Nanobody design against the acyl carrier protein of Mesomycoplasma hyorhinis

The starting design was a 125-residue nanobody that sat on this acyl carrier protein through its CDR1 and CDR3 loops. All structures and outcomes here were computed rather than measured, and numbering runs sequentially along each chain.

Target: MKKLIYDKLKSYSNKSIHDDSDIYSIGLDSLDFVELITELEEKYNIEITDEELLKAKTVKDVIDLVESKVKK

Starting design: QVQLVESGGGSVQAGGSLRLSCAASGRFFLLMQMAWFRQAPGKERENVAVISHDGSSTYYAESVKGRFTISRDNAKNTVYLQMNSLKPEDTAVYYCAALLYAEGLGTGPEDYDYWGQGTQVTVSS

Backbone model:
């Protein structure tokens, strides 16, 4: 899943993207963000709440959030 | 999908008040910067007010400062525009707009990705 998330982020942005990159600073627009989250939910059969998304500031935060939803 | 539906428009005499509502359906409302725009006949769409996702920052066009107030109720997924001391110049179609994932307050229509269909406001002399 980490590779999938990075591959998707790179498709939206030509900036250097790292685990500590601020997800709001890497050049995603609203449609890209919705697509990313929706795709992750569909692929892994998970549900991510708006409140959980508000707490995720970095690329690592998004990866950790998805991993926590997949692991029981 | 994010959908925005405006309501509360109508006709009012100059000096009167109206309250517009914008109901958001779907997901991501808590991450949305919300704005009101308006378009009078023959004019370009212009920003009226903007509110940050948590309500901590607002912006008002100079022409409406002190008369209009933007607010949000995150429990109801709704944004409001309280319009007081209305003037005939405020006559327009008012649009609700949303932008996810923003730093700072966007004031241009090109900054916004989601739009409602609009509600007519008419202010008579």
């Amino acid at each position: 899943m980490k590779k999938l998330i990075y591959d998707k982020l790179k498709s939206y942005s030509n900036k250097s993207i790292h685990d500590d990159s601020d997800i709001y600073s890497i050049g995603l627009d609203s449609l890209d963000f919705v697509e990313l989250i929706t795709e992750l939910e569909e692929k892994y059969n998970i549900e991510i709440t708006d409140e959980e998304l508000l707490k995720a500031k970095t690329v690592k935060d998004v990866i950790d959030l998805v991993e926590s939803k997949v692991k029981k | 999908q994010v959908q925005l539906v405006e309501s509360g428009g109508g006709s009012v005499q100059a000096g009167g008040s109206l309250r517009l509502s914008c109901a958001a359906s779907g997901r991501f409302f808590l991450l949305m910067q919300m704005a009101w725009f308006r378009q009078a006949p023959g004019k370009e769409r212009e920003n009226v007010a903007v509110i940050s996702h948590d309500g901590s920052s607002t912006y008002y066009a100079e022409s409406v400062k002190g008369r209009f107030t933007i607010s949000r109720d995150n429990a109801k997924n709704t944004v409001y525009l309280q319009m007081n001391s209305l003037k005939p110049e405020d006559t327009a179609v008012y649009y609700c707009a949303a932008l996810l994932y923003a730093e700072g307050l966007g004031t241009g229509p090109e900054d916004y990705d989601y739009w409602g269909q609009g509600t007519q406001v008419t202010v008579s002399s």

In CDR1, R27 formed a salt bridge with target E41, while F28, L30 and L31 covered a largely hydrophobic surface that included target F33, V34, I37, L53 and L54. In CDR3, L100, D113 and Y114 gathered around target S30, and Y101 reached target Y24. Each trial mutated the best design so far, called the parent sequence, and was compared with it.

The first trial, Y114→I, replaced a CDR3 tyrosine lying against target S30 and L31. The predicted hold on the target was neither tighter nor looser, and the parent sequence stayed. Isoleucine touched the same residues, suggesting that the aromatic ring was dispensable.

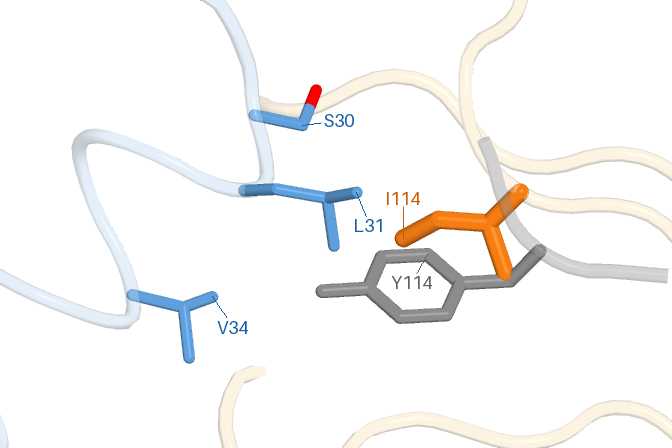
Y114→I beside target S30, L31 and V34, with the old side chain gray, the new one orange and target residues blue. Here and below, any dashes link polar atoms that lie close in one sampled model; the discussion ignores those that don't recur across predictions.

R27→G removed the CDR1 arginine that paired with target E41 and hydrogen-bonded to the backbone of target I48. The nanobody became a weaker predicted binder, and the mutation was dropped. No reliable pose emerged. Glycine offers neither charge nor reach, so an anchor on this acidic surface was probably lost.

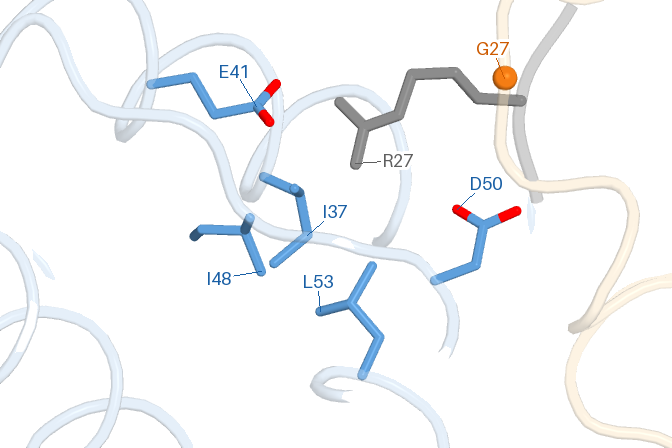
R27→G near target E41, I48 and D50.

L99→R/Y101→M changed CDR3, where L99 grazed target S30 and Y101 lay against target I23, Y24 and F33. The pair seemed to enhance predicted affinity and entered the parent sequence. R99 still only grazed S30, M101 met target Y24 and L54, and binder L100 gained contact with Y24. Flexible methionine may have let the loop settle better, but neither mutation was tested alone.

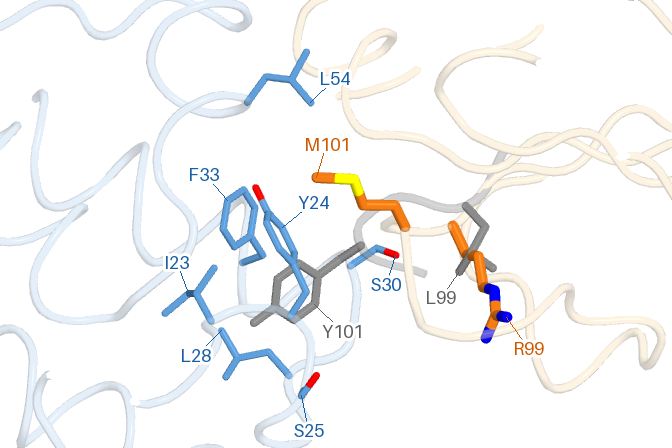
L99→R/Y101→M with target I23, Y24, S30, F33 and L54.

L31→F enlarged the CDR1 leucine that rested on target F33, L53 and L54. The modelled hold was looser, and the mutation was set aside. Without a dependable pose the cause was unclear, though the ring may have been hard to accommodate in this sequence.

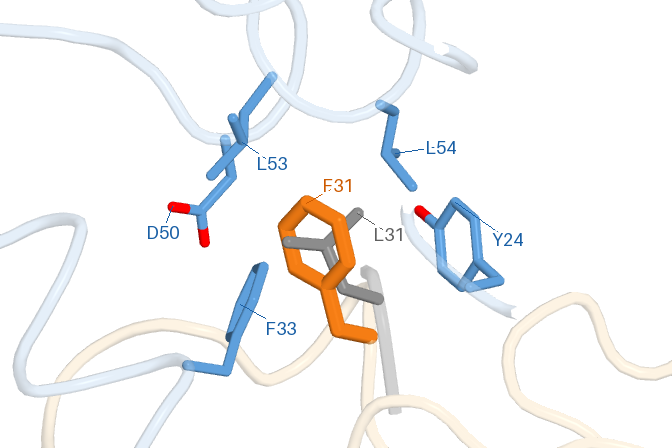
L31→F facing target F33, L53 and L54.

L31→K/L100→I altered the same leucine along with L100 in CDR3, which touched target Y24 and F33 and made a backbone hydrogen bond to target S30. The design became a far weaker predicted binder and was discarded. It could not be placed with confidence. Burying lysine's charge among hydrophobic residues is a plausible cause, although isoleucine's branching may also have mattered.

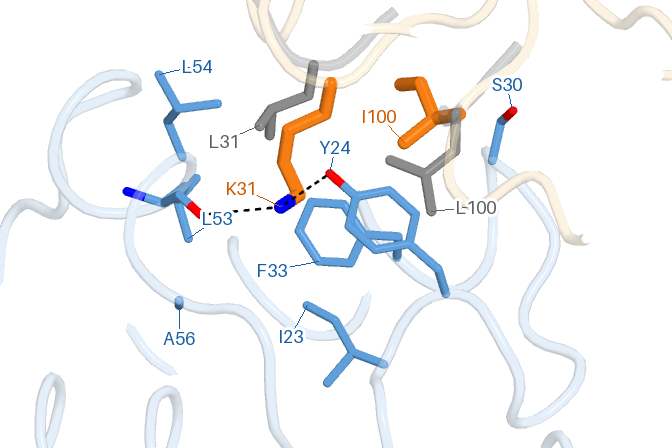
L31→K/L100→I among target Y24, S30, F33, L53 and L54.

L31→F/Y114→Q combined phenylalanine at the leucine facing target F33, L53 and L54 with replacement of the tyrosine beside target S30 and L31. The pair greatly enhanced predicted affinity and was carried forward. F31 kept the leucine's partners and added target D50, while Q114 hydrogen-bonded to S30. Binder R27 gained a salt bridge to D50 and binder L30 moved from D50 to L54, although CDR1 lost backbone hydrogen bonds to D50.

Since L31→F alone had scored worse, its value evidently depended on position 114. Glutamine may have allowed a slightly different seating in which the ring fitted.

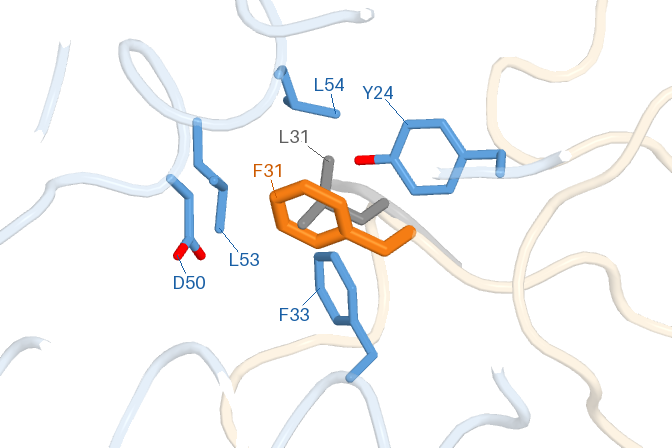
L31→F with target F33, D50, L53 and L54.

L30→H/F31→V changed neighbouring CDR1 residues, the leucine touching target L54 and the phenylalanine spanning target F33, D50, L53 and L54. The computed hold was much looser, and the parent sequence was retained. H30 hydrogen-bonded to D50, but V31 reached only L54, and binder R27 lost its bridge to D50. Valine was probably too short for the patch, with the new polar bond unable to compensate.

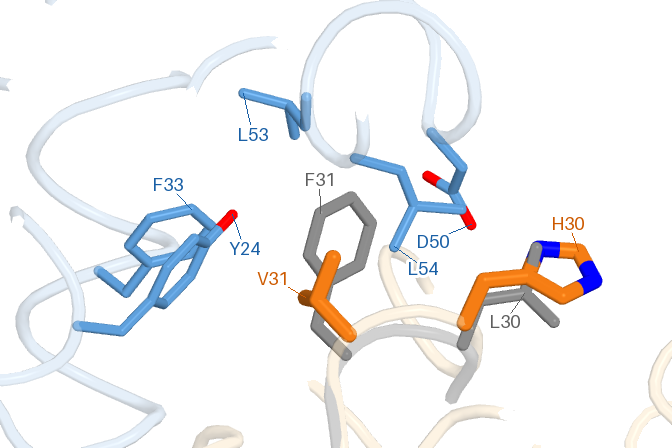
L30→H/F31→V near target F33, D50, L53 and L54.

L100→Y/M101→L came next in CDR3. L100 by now lay among target Y24, L28, D29, S30 and F33, and M101 touched Y24. The result was expected to bind far more weakly and was not kept. No credible pose was found. Tyrosine may have overfilled the leucine's close-fitting site, but the loss of methionine could also have contributed.

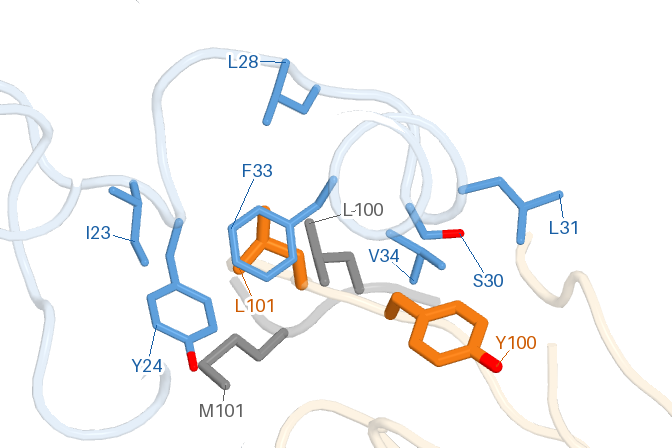
L100→Y/M101→L with target Y24, L28, S30 and F33.

F31→L/M32→L returned leucine to the site on target F33, D50, L53 and L54 and replaced the CDR1 methionine touching target S30. The pair sharply diminished predicted affinity and was rejected. L31 did not reach D50, L32 hardly met S30, and binder R27 and F28 lost contact with D50 and F33, respectively. The shorter side chains probably left CDR1 less well seated.

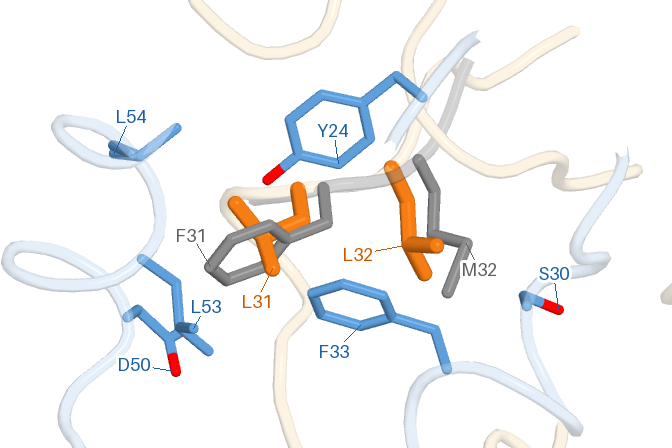
F31→L/M32→L beside target S30, F33, D50 and L54.

D111→E lengthened a CDR3 residue with no lasting target contact. The modelled hold was essentially unchanged, as was the parent sequence. Glutamate kept the charge and likewise stayed clear of the target.

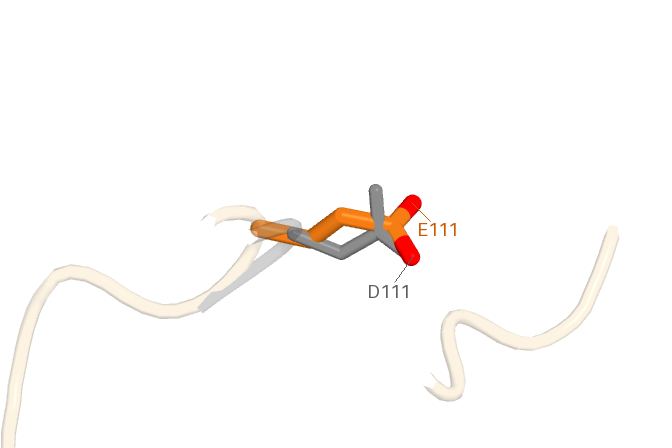
D111→E, with no target residue close enough to draw.

R27→S/F31→R replaced the arginine bridging target E41 and D50 and the phenylalanine on the patch around target F33 and L54. The nanobody became a much weaker predicted binder, and both mutations were dropped. Its pose was uncertain. Serine cannot form salt bridges and arginine would bring charge into a hydrophobic site, so either could have been responsible.

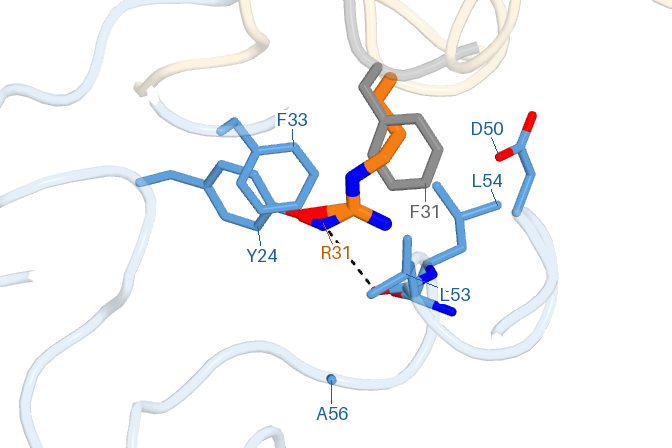
F31→R near target F33, D50, L53 and L54.

F31→K/M32→T changed that phenylalanine again, together with the methionine beside target S30. Predicted affinity fell steeply, and the parent sequence stood. No trustworthy pose resulted. Every design with a positive charge at position 31 had fared badly, consistent with a hydrophobic preference despite nearby target D50, though each carried another mutation.

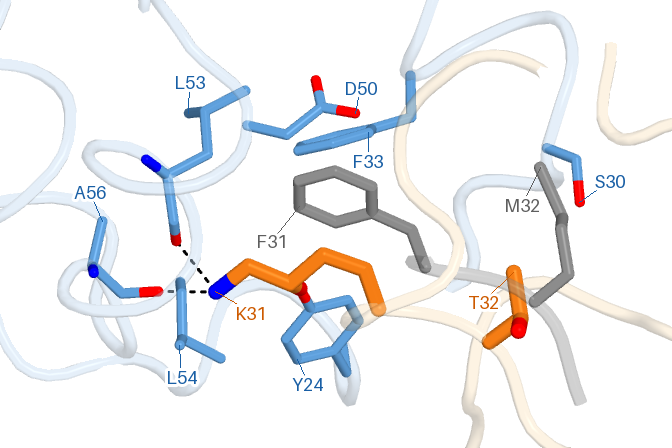
F31→K/M32→T with target S30, F33, D50 and L54.

F31→L/E103→D exchanged the ring on target F33, D50, L53 and L54 for leucine and shortened a CDR3 glutamate that had no stable contact. The computed hold was looser, and the pair was left behind. Binder L31 and R27 both lacked their contacts with D50, and D103 lay near the like-charged target D22. Reduced packing and repulsion may each have played a part.

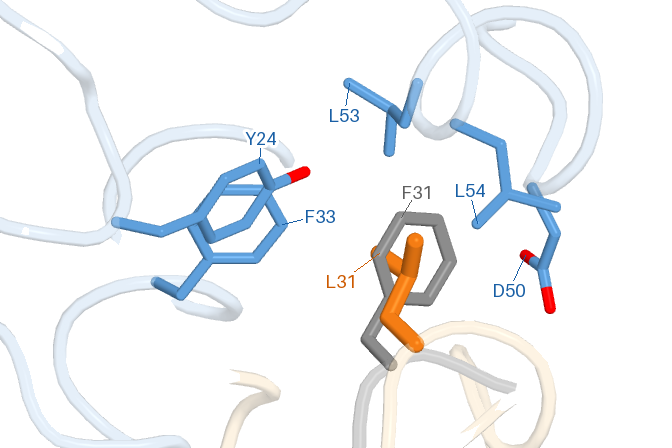
F31→L facing target F33, D50, L53 and L54.

M32→W put a large aromatic side chain in place of the CDR1 methionine that touched only target S30. The design became a tighter predicted binder and took over as the parent sequence. W32 kept S30 and extended over target F33 and V34, while binder F28 gained target T38. The broad indole ring probably covered hydrophobic helix surface that methionine had left open.

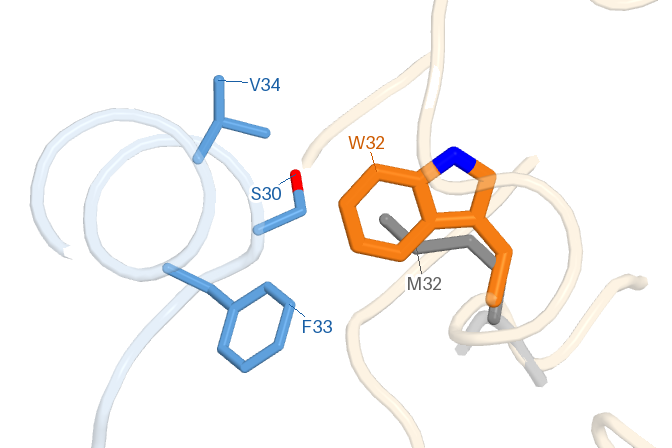
M32→W against target S30, F33 and V34.

S56→G removed a CDR2 side chain that made no persistent contact. It seemed to leave predicted affinity intact and was not adopted. Glycine also made no contact, as suited a loop outside the interface.

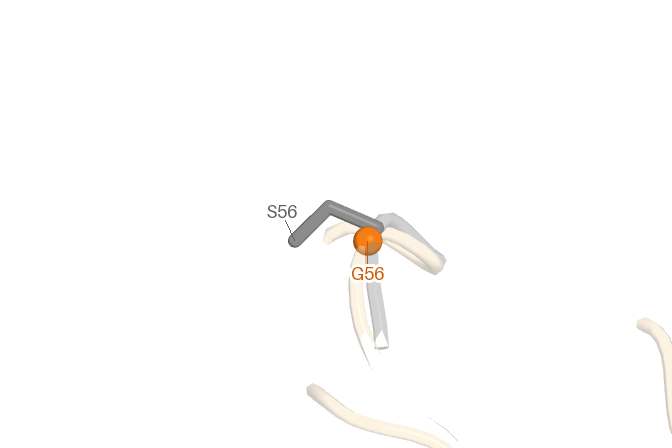
S56→G, with no target residue near enough to show.

G108→R added a long, charged side chain at a CDR3 position that did not engage the target. The predicted hold stayed about the same, so the parent sequence was kept. Arginine found no steady partner, suggesting that positive charge offered little without an acidic residue in reach.

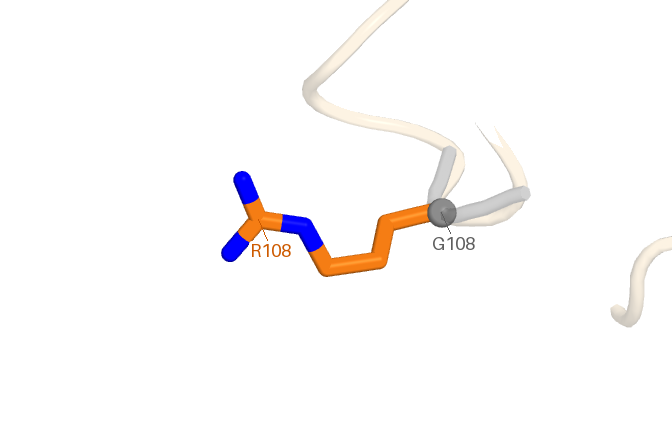
G108→R, with no target residue within drawing range.

The best design carried L31→F/M32→W/L99→R/Y101→M/Y114→Q. It had a confidently modelled interface and was predicted to bind far better than the start.

Final design: QVQLVESGGGSVQAGGSLRLSCAASGRFFLFWQMAWFRQAPGKERENVAVISHDGSSTYYAESVKGRFTISRDNAKNTVYLQMNSLKPEDTAVYYCAARLMAEGLGTGPEDYDQWGQGTQVTVSS

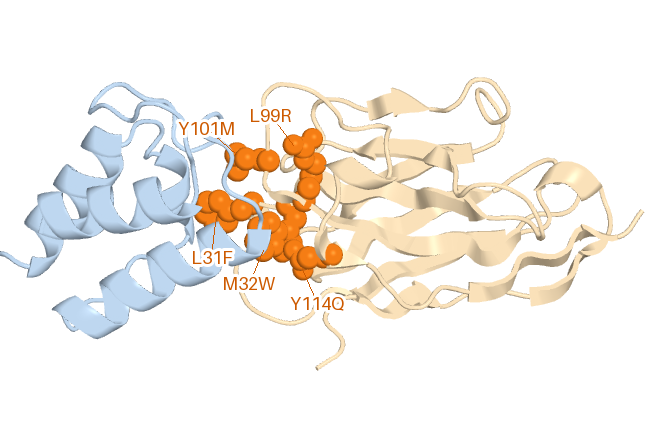
The final complex, with the target pale blue, the binder pale orange and side chains that differ from the start as orange spheres.

For this target, the predictions favored an aromatic CDR1 on the hydrophobic helical surface: F28 over target V34 and I37, F31 over target F33, L53 and L54, and W32 over target F33 and V34. Binder R27 secured the acidic edge at target E41 and D50. In CDR3, they favored keeping L100 and M101 against target Y24, with polar D113 and Q114 hydrogen-bonding to target S30. F31 and Q114 are best kept together, since the ring was unfavorable while Y114 remained.

The predictions argued against losing R27 and, from combined mutations only, against smaller or charged residues at binder position 31 and replacing L100. Acidic side chains near the target's aspartates deserve caution, including binder D113, which ended close to target D29. The mutations at binder positions 56, 108 and 111, away from the interface, made little predicted difference.